# Reading a Minibinder Interface on GreA

A phenylalanine sits beside a proline on a loop of our target, offering a binder two neighbouring rings to lean against. The target is transcription elongation factor GreA from the Parcubacteria group, and our binder is a helical protein of 93 residues.

Target sequence: MTKVYYLTKEGLEKVRQEYDELTLYRKEILEDVPPILEGDSLNPEFSSFQENIELLEKRIEELNYILKNYTIIKRPSKKDQDKVDIGARIVLKNESAKEEEYKIVGTLEADPFAGKISNESPLGISFIGKRVGETVSFNNGKKYKILKVQYEEA

Starting binder: MSREELEALFFKVMVVVDLMIYVMQEGDEYEKRKVREMKEELLRSMRRLAERSPELREDLIELLEELKENTPPDFMGEEHAKEIEEIKRRLRQ

Every structure and binding outcome here is computed, not measured. Substitutions are always in the binder, and each variant is compared with the template, the best design so far.

## 1. Y30F and R33P

Q: What happens when Y30F removes a hydroxyl and R33P puts proline in helix 2?

A: The pair is predicted to weaken binding greatly. Position 30 loses its hydrogen bond to target E18, and position 33 its salt bridge to target E62. Proline may also distort the helix. We keep the starting template.

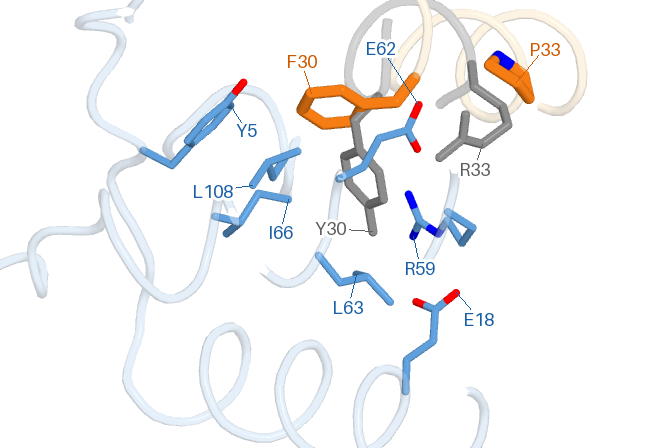
Y30F and R33P near target E18, R59 and E62, with old side chains gray, new ones orange and target residues blue. These views use one predicted model apiece and draw its polar contacts as dashes; the description keeps to bonds found in a majority of the models.

## 2. E31K and K34Y

Q: What about reversing a charge with E31K, alongside K34Y?

A: This variant ranks far lower. Binder E31 originally forms a salt bridge with target K3, while K34 has no stable partner. Repulsion between lysines is plausible, but the variant cannot be placed reliably on the target, so its contacts are unknown.

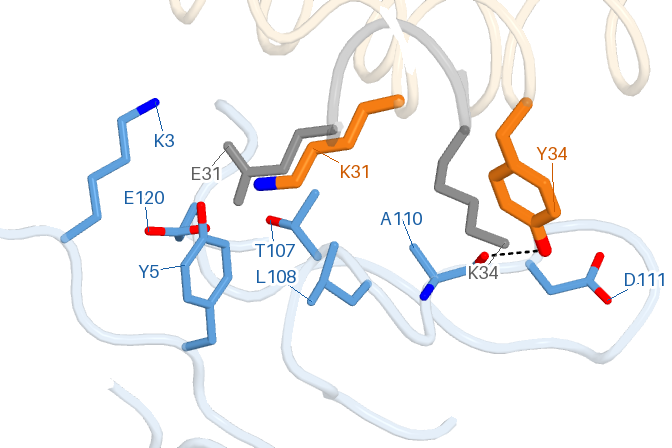
E31K and K34Y with target K3, T107 and E120.

## 3. E26M and Y30W

Q: How does E26M fare with the larger ring of Y30W?

A: It comes out behind in the prediction. Tryptophan still lies against target E62, I66 and L108, but loses L63 and the hydrogen bond to E18, suggesting a poorer fit. Position 26 only grazes target K3 either way.

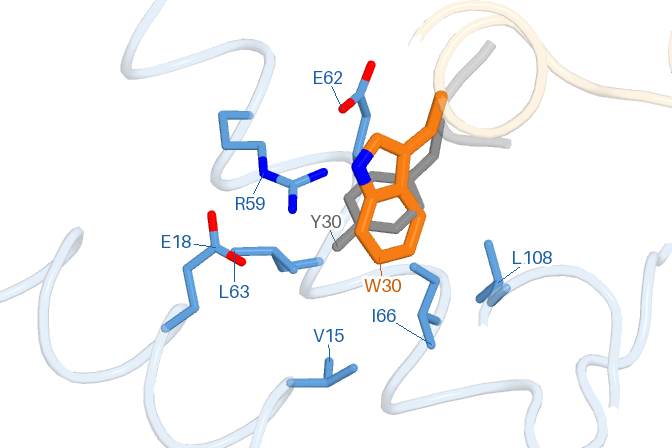
Y30W among target E18, E62, L63, I66 and L108.

## 4. Y22H and Q25K

Q: Turning to helix 1, what do Y22H and Q25K do?

A: The modelled interface improves, and both enter the template. Tyrosine's hydrogen bonds to target K3 and E120 give way to histidine's bonds to T107 and the E120 backbone, so the smaller ring may suit this polar patch. Binder L19 also gains contact with target A110. Position 25 has no lasting contact before or after, though we cannot rule out its contribution.

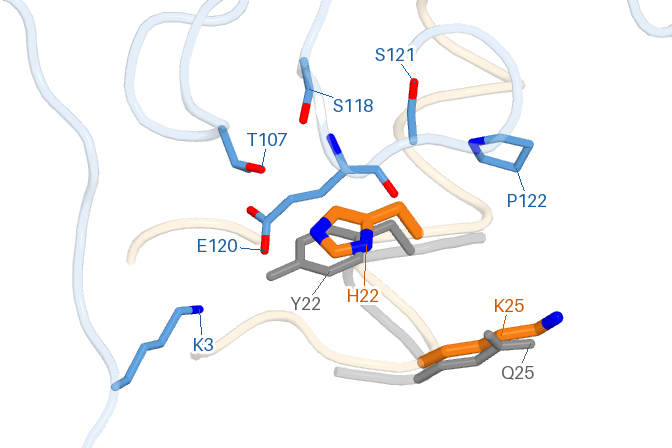
Y22H and Q25K with target K3, T107, E120 and S121.

## 5. D18N and E26P

Q: Suppose we remove two acids, through D18N and E26P?

A: The combination is predicted to be strongly deleterious. Asparagine keeps the hydrogen bond to the target's L123 backbone, but trades the one to S121 for one to N139. Binder K12 and L42 lose contact with target P112 and F113, respectively. The missing carboxylate, a proline in helix 1, or both could be responsible.

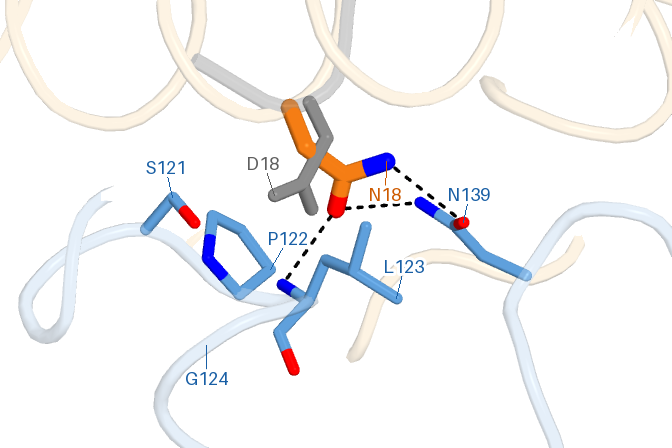
D18N beside target S121, P122, L123 and N139.

## 6. K12Y and V15T

Q: What follows from an aromatic K12Y and a polar V15T?

A: The variant ranks lower and docks differently. In the template, both positions touch target P112, and K12 also meets F113. Now the tyrosine lies among target I36, L42, F46, S47 and Q50, with the threonine against Q50. New contacts need not mean a better design.

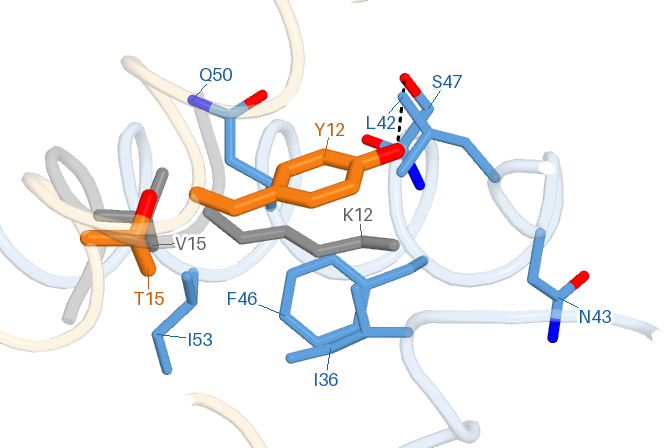
K12Y and V15T near target F46, S47 and Q50, with the old binder overlaid on the new pose.

## 7. V16A and M38Q

Q: Binder V16 and M38 both touch target P112, so what should V16A with M38Q do?

A: Together they are predicted to strengthen binding, and we carry both forward. Each position retains P112, while glutamine adds a hydrogen bond to the backbone of target A110. An amide can donate a bond that methionine cannot, a plausible benefit, although the smaller alanine may also help.

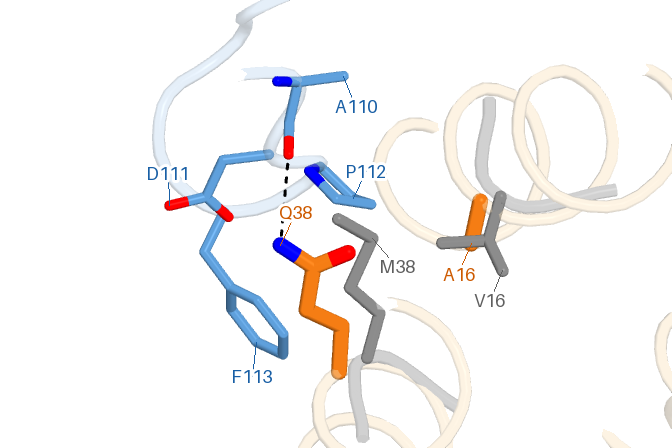
M38Q and V16A against target A110, D111, P112 and F113.

## 8. E31R and R33K

Q: Where does the basic pair E31R and R33K land?

A: It lands far behind in the prediction. Position 31 loses its salt bridge to target K3, and position 33 its bridge to target E62. Binder D28 also lets go of target K3 and Y5. A new bridge from binder E26 to K3 apparently cannot compensate.

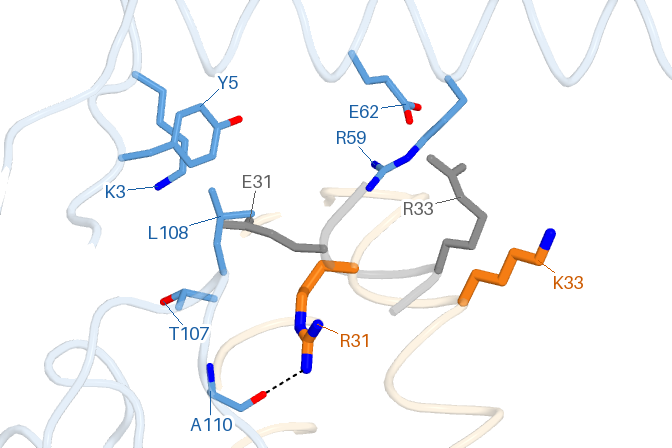
E31R and R33K with target K3, Y5, R59 and E62.

## 9. E31K and E41A

Q: And if E31K is paired with E41A?

A: The modelled interface deteriorates sharply. Lysine reaches the backbone of target A110 but forfeits the K3 salt bridge, while position 41 still touches target F113. All three variants with a basic residue at 31 fall far behind, suggesting a preference for acid, though none changes that position alone.

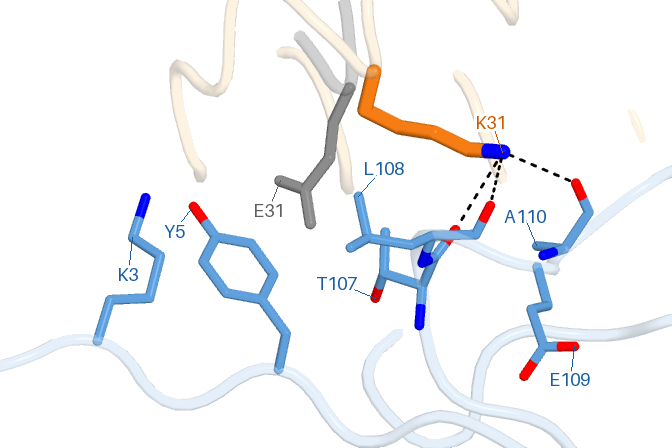
E31K near target K3, T107, L108 and A110.

## 10. E29A and K34I

Q: What if E29A and K34I replace two charges with nonpolar groups?

A: This variant ranks higher and becomes the template. Position 34 exchanges a hydrogen bond to the backbone of target L108 for packing against that leucine, which plausibly suits isoleucine. Position 29 stays marginal. Elsewhere, binder V15 gains target L123, while binder R33 loses its bridge to E62, so that bridge seems dispensable.

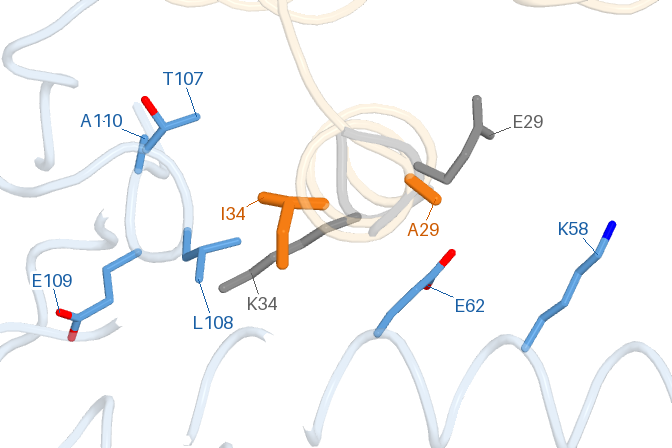
K34I and E29A with target K58, E62 and L108.

## 11. M14L and L56M

Q: Do the conservative substitutions M14L and L56M matter?

A: They are predicted to be neutral, so the template stands. Binder M14 rests on target Y144, whereas leucine only brushes L123, F138 and N140. Position 56 loses a glancing contact with target K142. Neither original contact appears decisive.

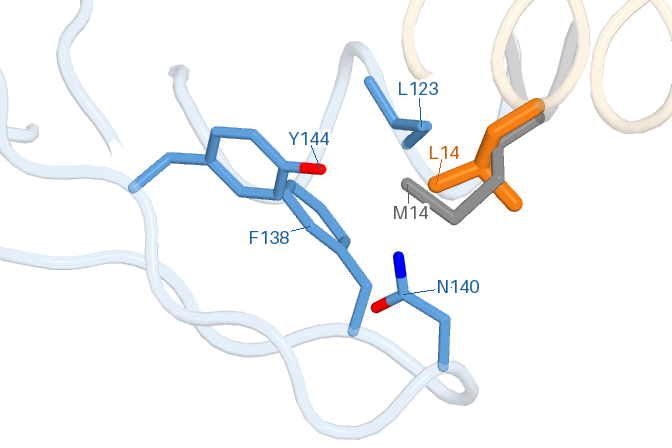
M14L beside target L123, F138, N140 and Y144.

## 12. V15A and A29E

Q: What comes of trimming a side chain with V15A while A29E restores a glutamate?

A: The ranking hardly moves, and neither is kept. Alanine holds target P112 but loses I117 and L123; new contacts from binder M14 and D18 to target F138 may compensate. The restored glutamate finds no regular partner.

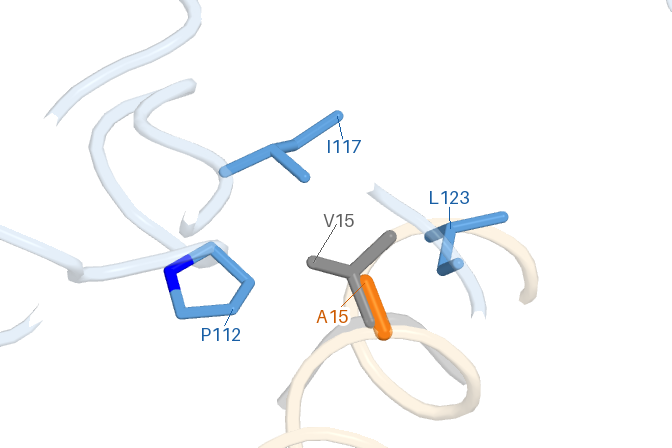
V15A with target P112, I117 and L123.

## 13. E4V and E41L

Q: How about turning two glutamates hydrophobic, with E4V and E41L?

A: The variant comes out level in the prediction and is set aside. Valine still touches target K98 but loses A97 and the backbone hydrogen bond to K98. Leucine meets target F113 as glutamate does, and binder L9 and V13 join it there without a net gain.

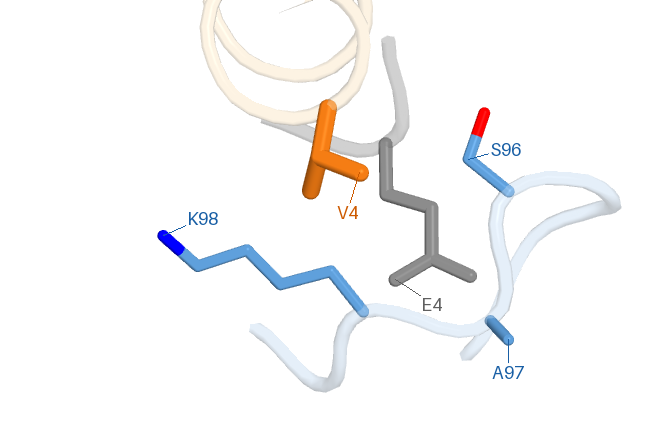
E4V beside target S96, A97 and K98.

## 14. R3E and Q38R

Q: What do the charge changes R3E and Q38R bring?

A: Predicted binding is about the same, leaving the template unchanged. Arginine at 38 keeps the bond to the target's A110 backbone and adds a salt bridge to D111. Position 3 loses a faint contact with target S96, and binder V15 slips off L123. An extra salt bridge does not guarantee progress.

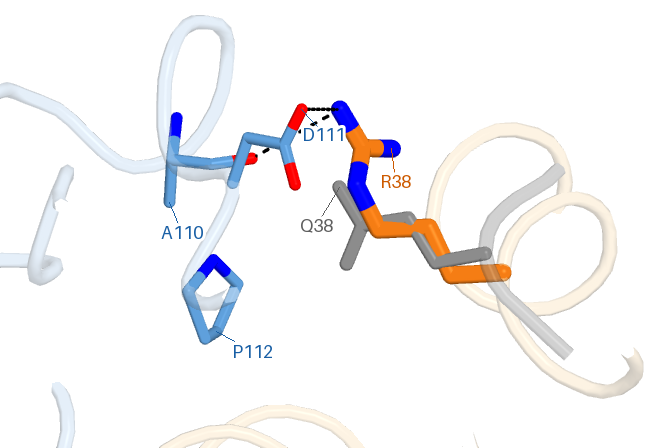
Q38R against target A110, D111 and P112.

## 15. E4Y and V15I

Q: What does added bulk from E4Y and V15I do?

A: This pair is also predicted to be neutral and is not adopted. Tyrosine lies on target S96 and A97, giving up K98. Isoleucine meets the same target residues as valine, P112, I117 and L123, so its extra carbon seems to add little.

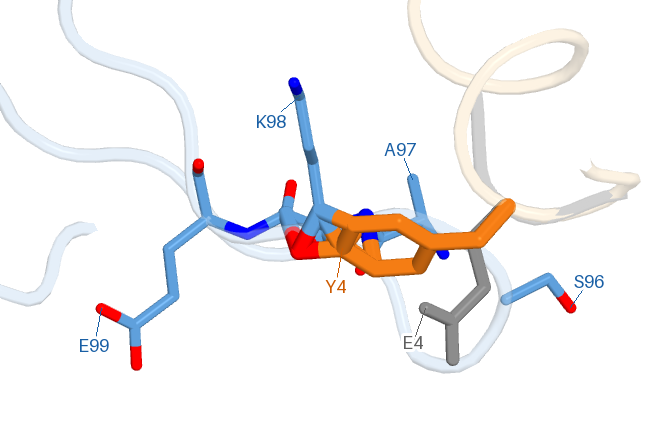
E4Y near target S96, A97, K98 and E99.

## 16. Y30F and L56F

Q: How does Y30F behave on this template, paired with L56F?

A: It ranks about level, and the template stays. The ring keeps target I66 and exchanges L63 and L108 for Y5, E62 and Y65, while position 56 still skims target K142. Here binder Y30 has no bond to target E18 to lose. That, or the absence of R33P, may explain the contrast with variant 1.

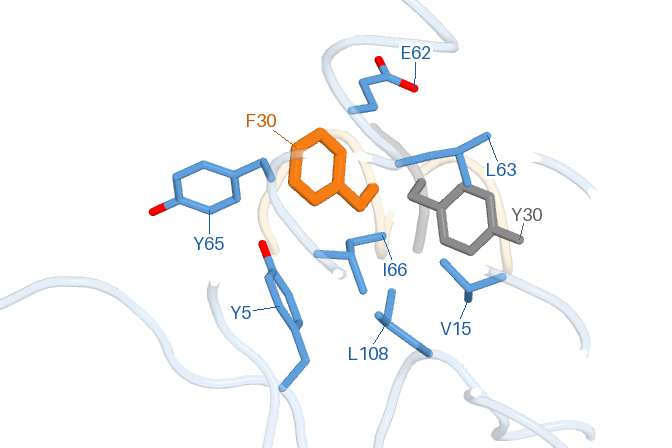
Y30F among target Y5, E62, Y65 and I66.

## 17. F11T and I34M

Q: What would you expect from F11T with I34M?

A: They are predicted to weaken binding substantially. Binder F11 nestles among target L92, Y102, I117, L123, F127, F138 and Y144; threonine manages only F138 and a hydrogen bond to Y144. Methionine at 34 retains target L108, so the vacated hydrophobic pocket is the likelier cause.

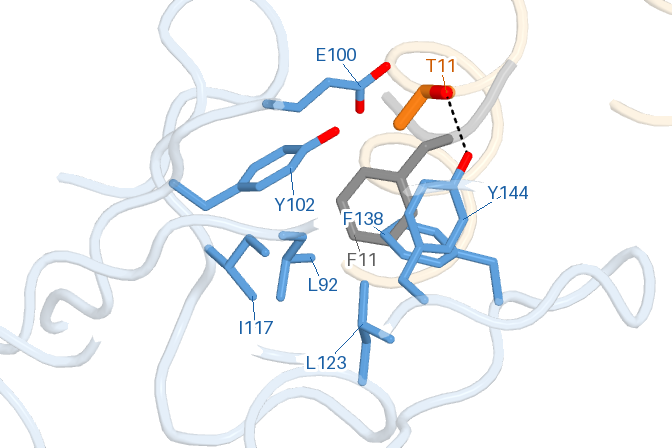
F11T amid target L92, Y102, I117, L123, F138 and Y144.

## 18. M14D and V15A

Q: What happens when M14D accompanies V15A?

A: The variant ranks far lower and is dropped. Aspartate leaves target Y144 for F138 and a hydrogen bond to N139, while alanine again keeps only P112. Since variant 12 tolerates V15A, suspicion falls on M14D, perhaps through the cost of putting a charge against a hydrophobic surface.

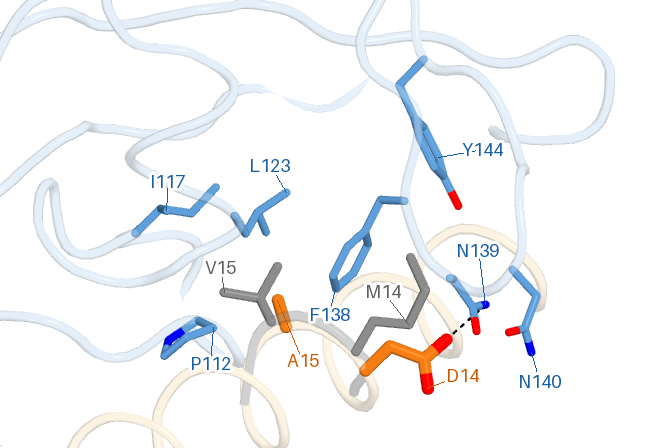
V15A and M14D with target P112, F138, N139 and Y144.

## The resulting design

The best design is variant 10, carrying V16A, Y22H, Q25K, E29A, K34I and M38Q. It ranks far above the start, and its interface is predicted with confidence.

Final binder: MSREELEALFFKVMVAVDLMIHVMKEGDAYEKRIVREQKEELLRSMRRLAERSPELREDLIELLEELKENTPPDFMGEEHAKEIEEIKRRLRQ

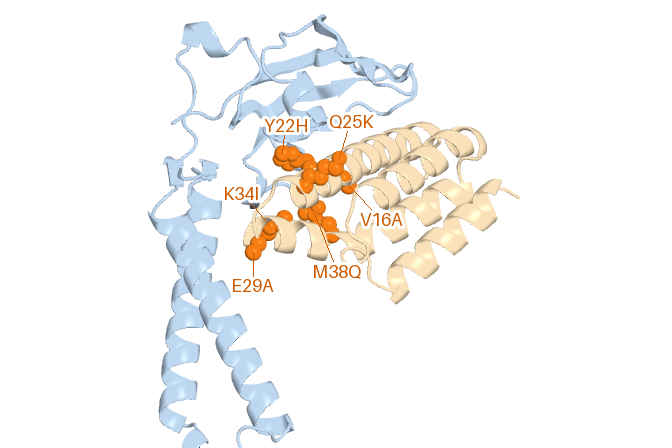
The whole final complex, with the target pale blue, the binder pale orange and side chains that differ from the start as orange spheres.

## What this target wants

Because the substitutions come in pairs, these preferences are inferences. On binder helix 1, the predictions favor a large aromatic at 11 for the pocket around target Y102 and F138, with nonpolar neighbours at 14 and 15. They favor keeping K12 by the target's P112–F113 loop and D18 by S121 and L123, along with alanine at 16 and histidine at 22.

On helix 2, they favor an acid at 31 facing target K3, tyrosine or phenylalanine at 30 against I66, isoleucine at 34 on L108, and a hydrogen-bond donor at 38 for the A110 backbone. Binder positions 3, 4, 29, 41 and 56 appear more permissive.

The predictions argue against positive charge at 31, negative charge at 14, a small polar residue at 11, tryptophan at 30, and proline in either contacting helix.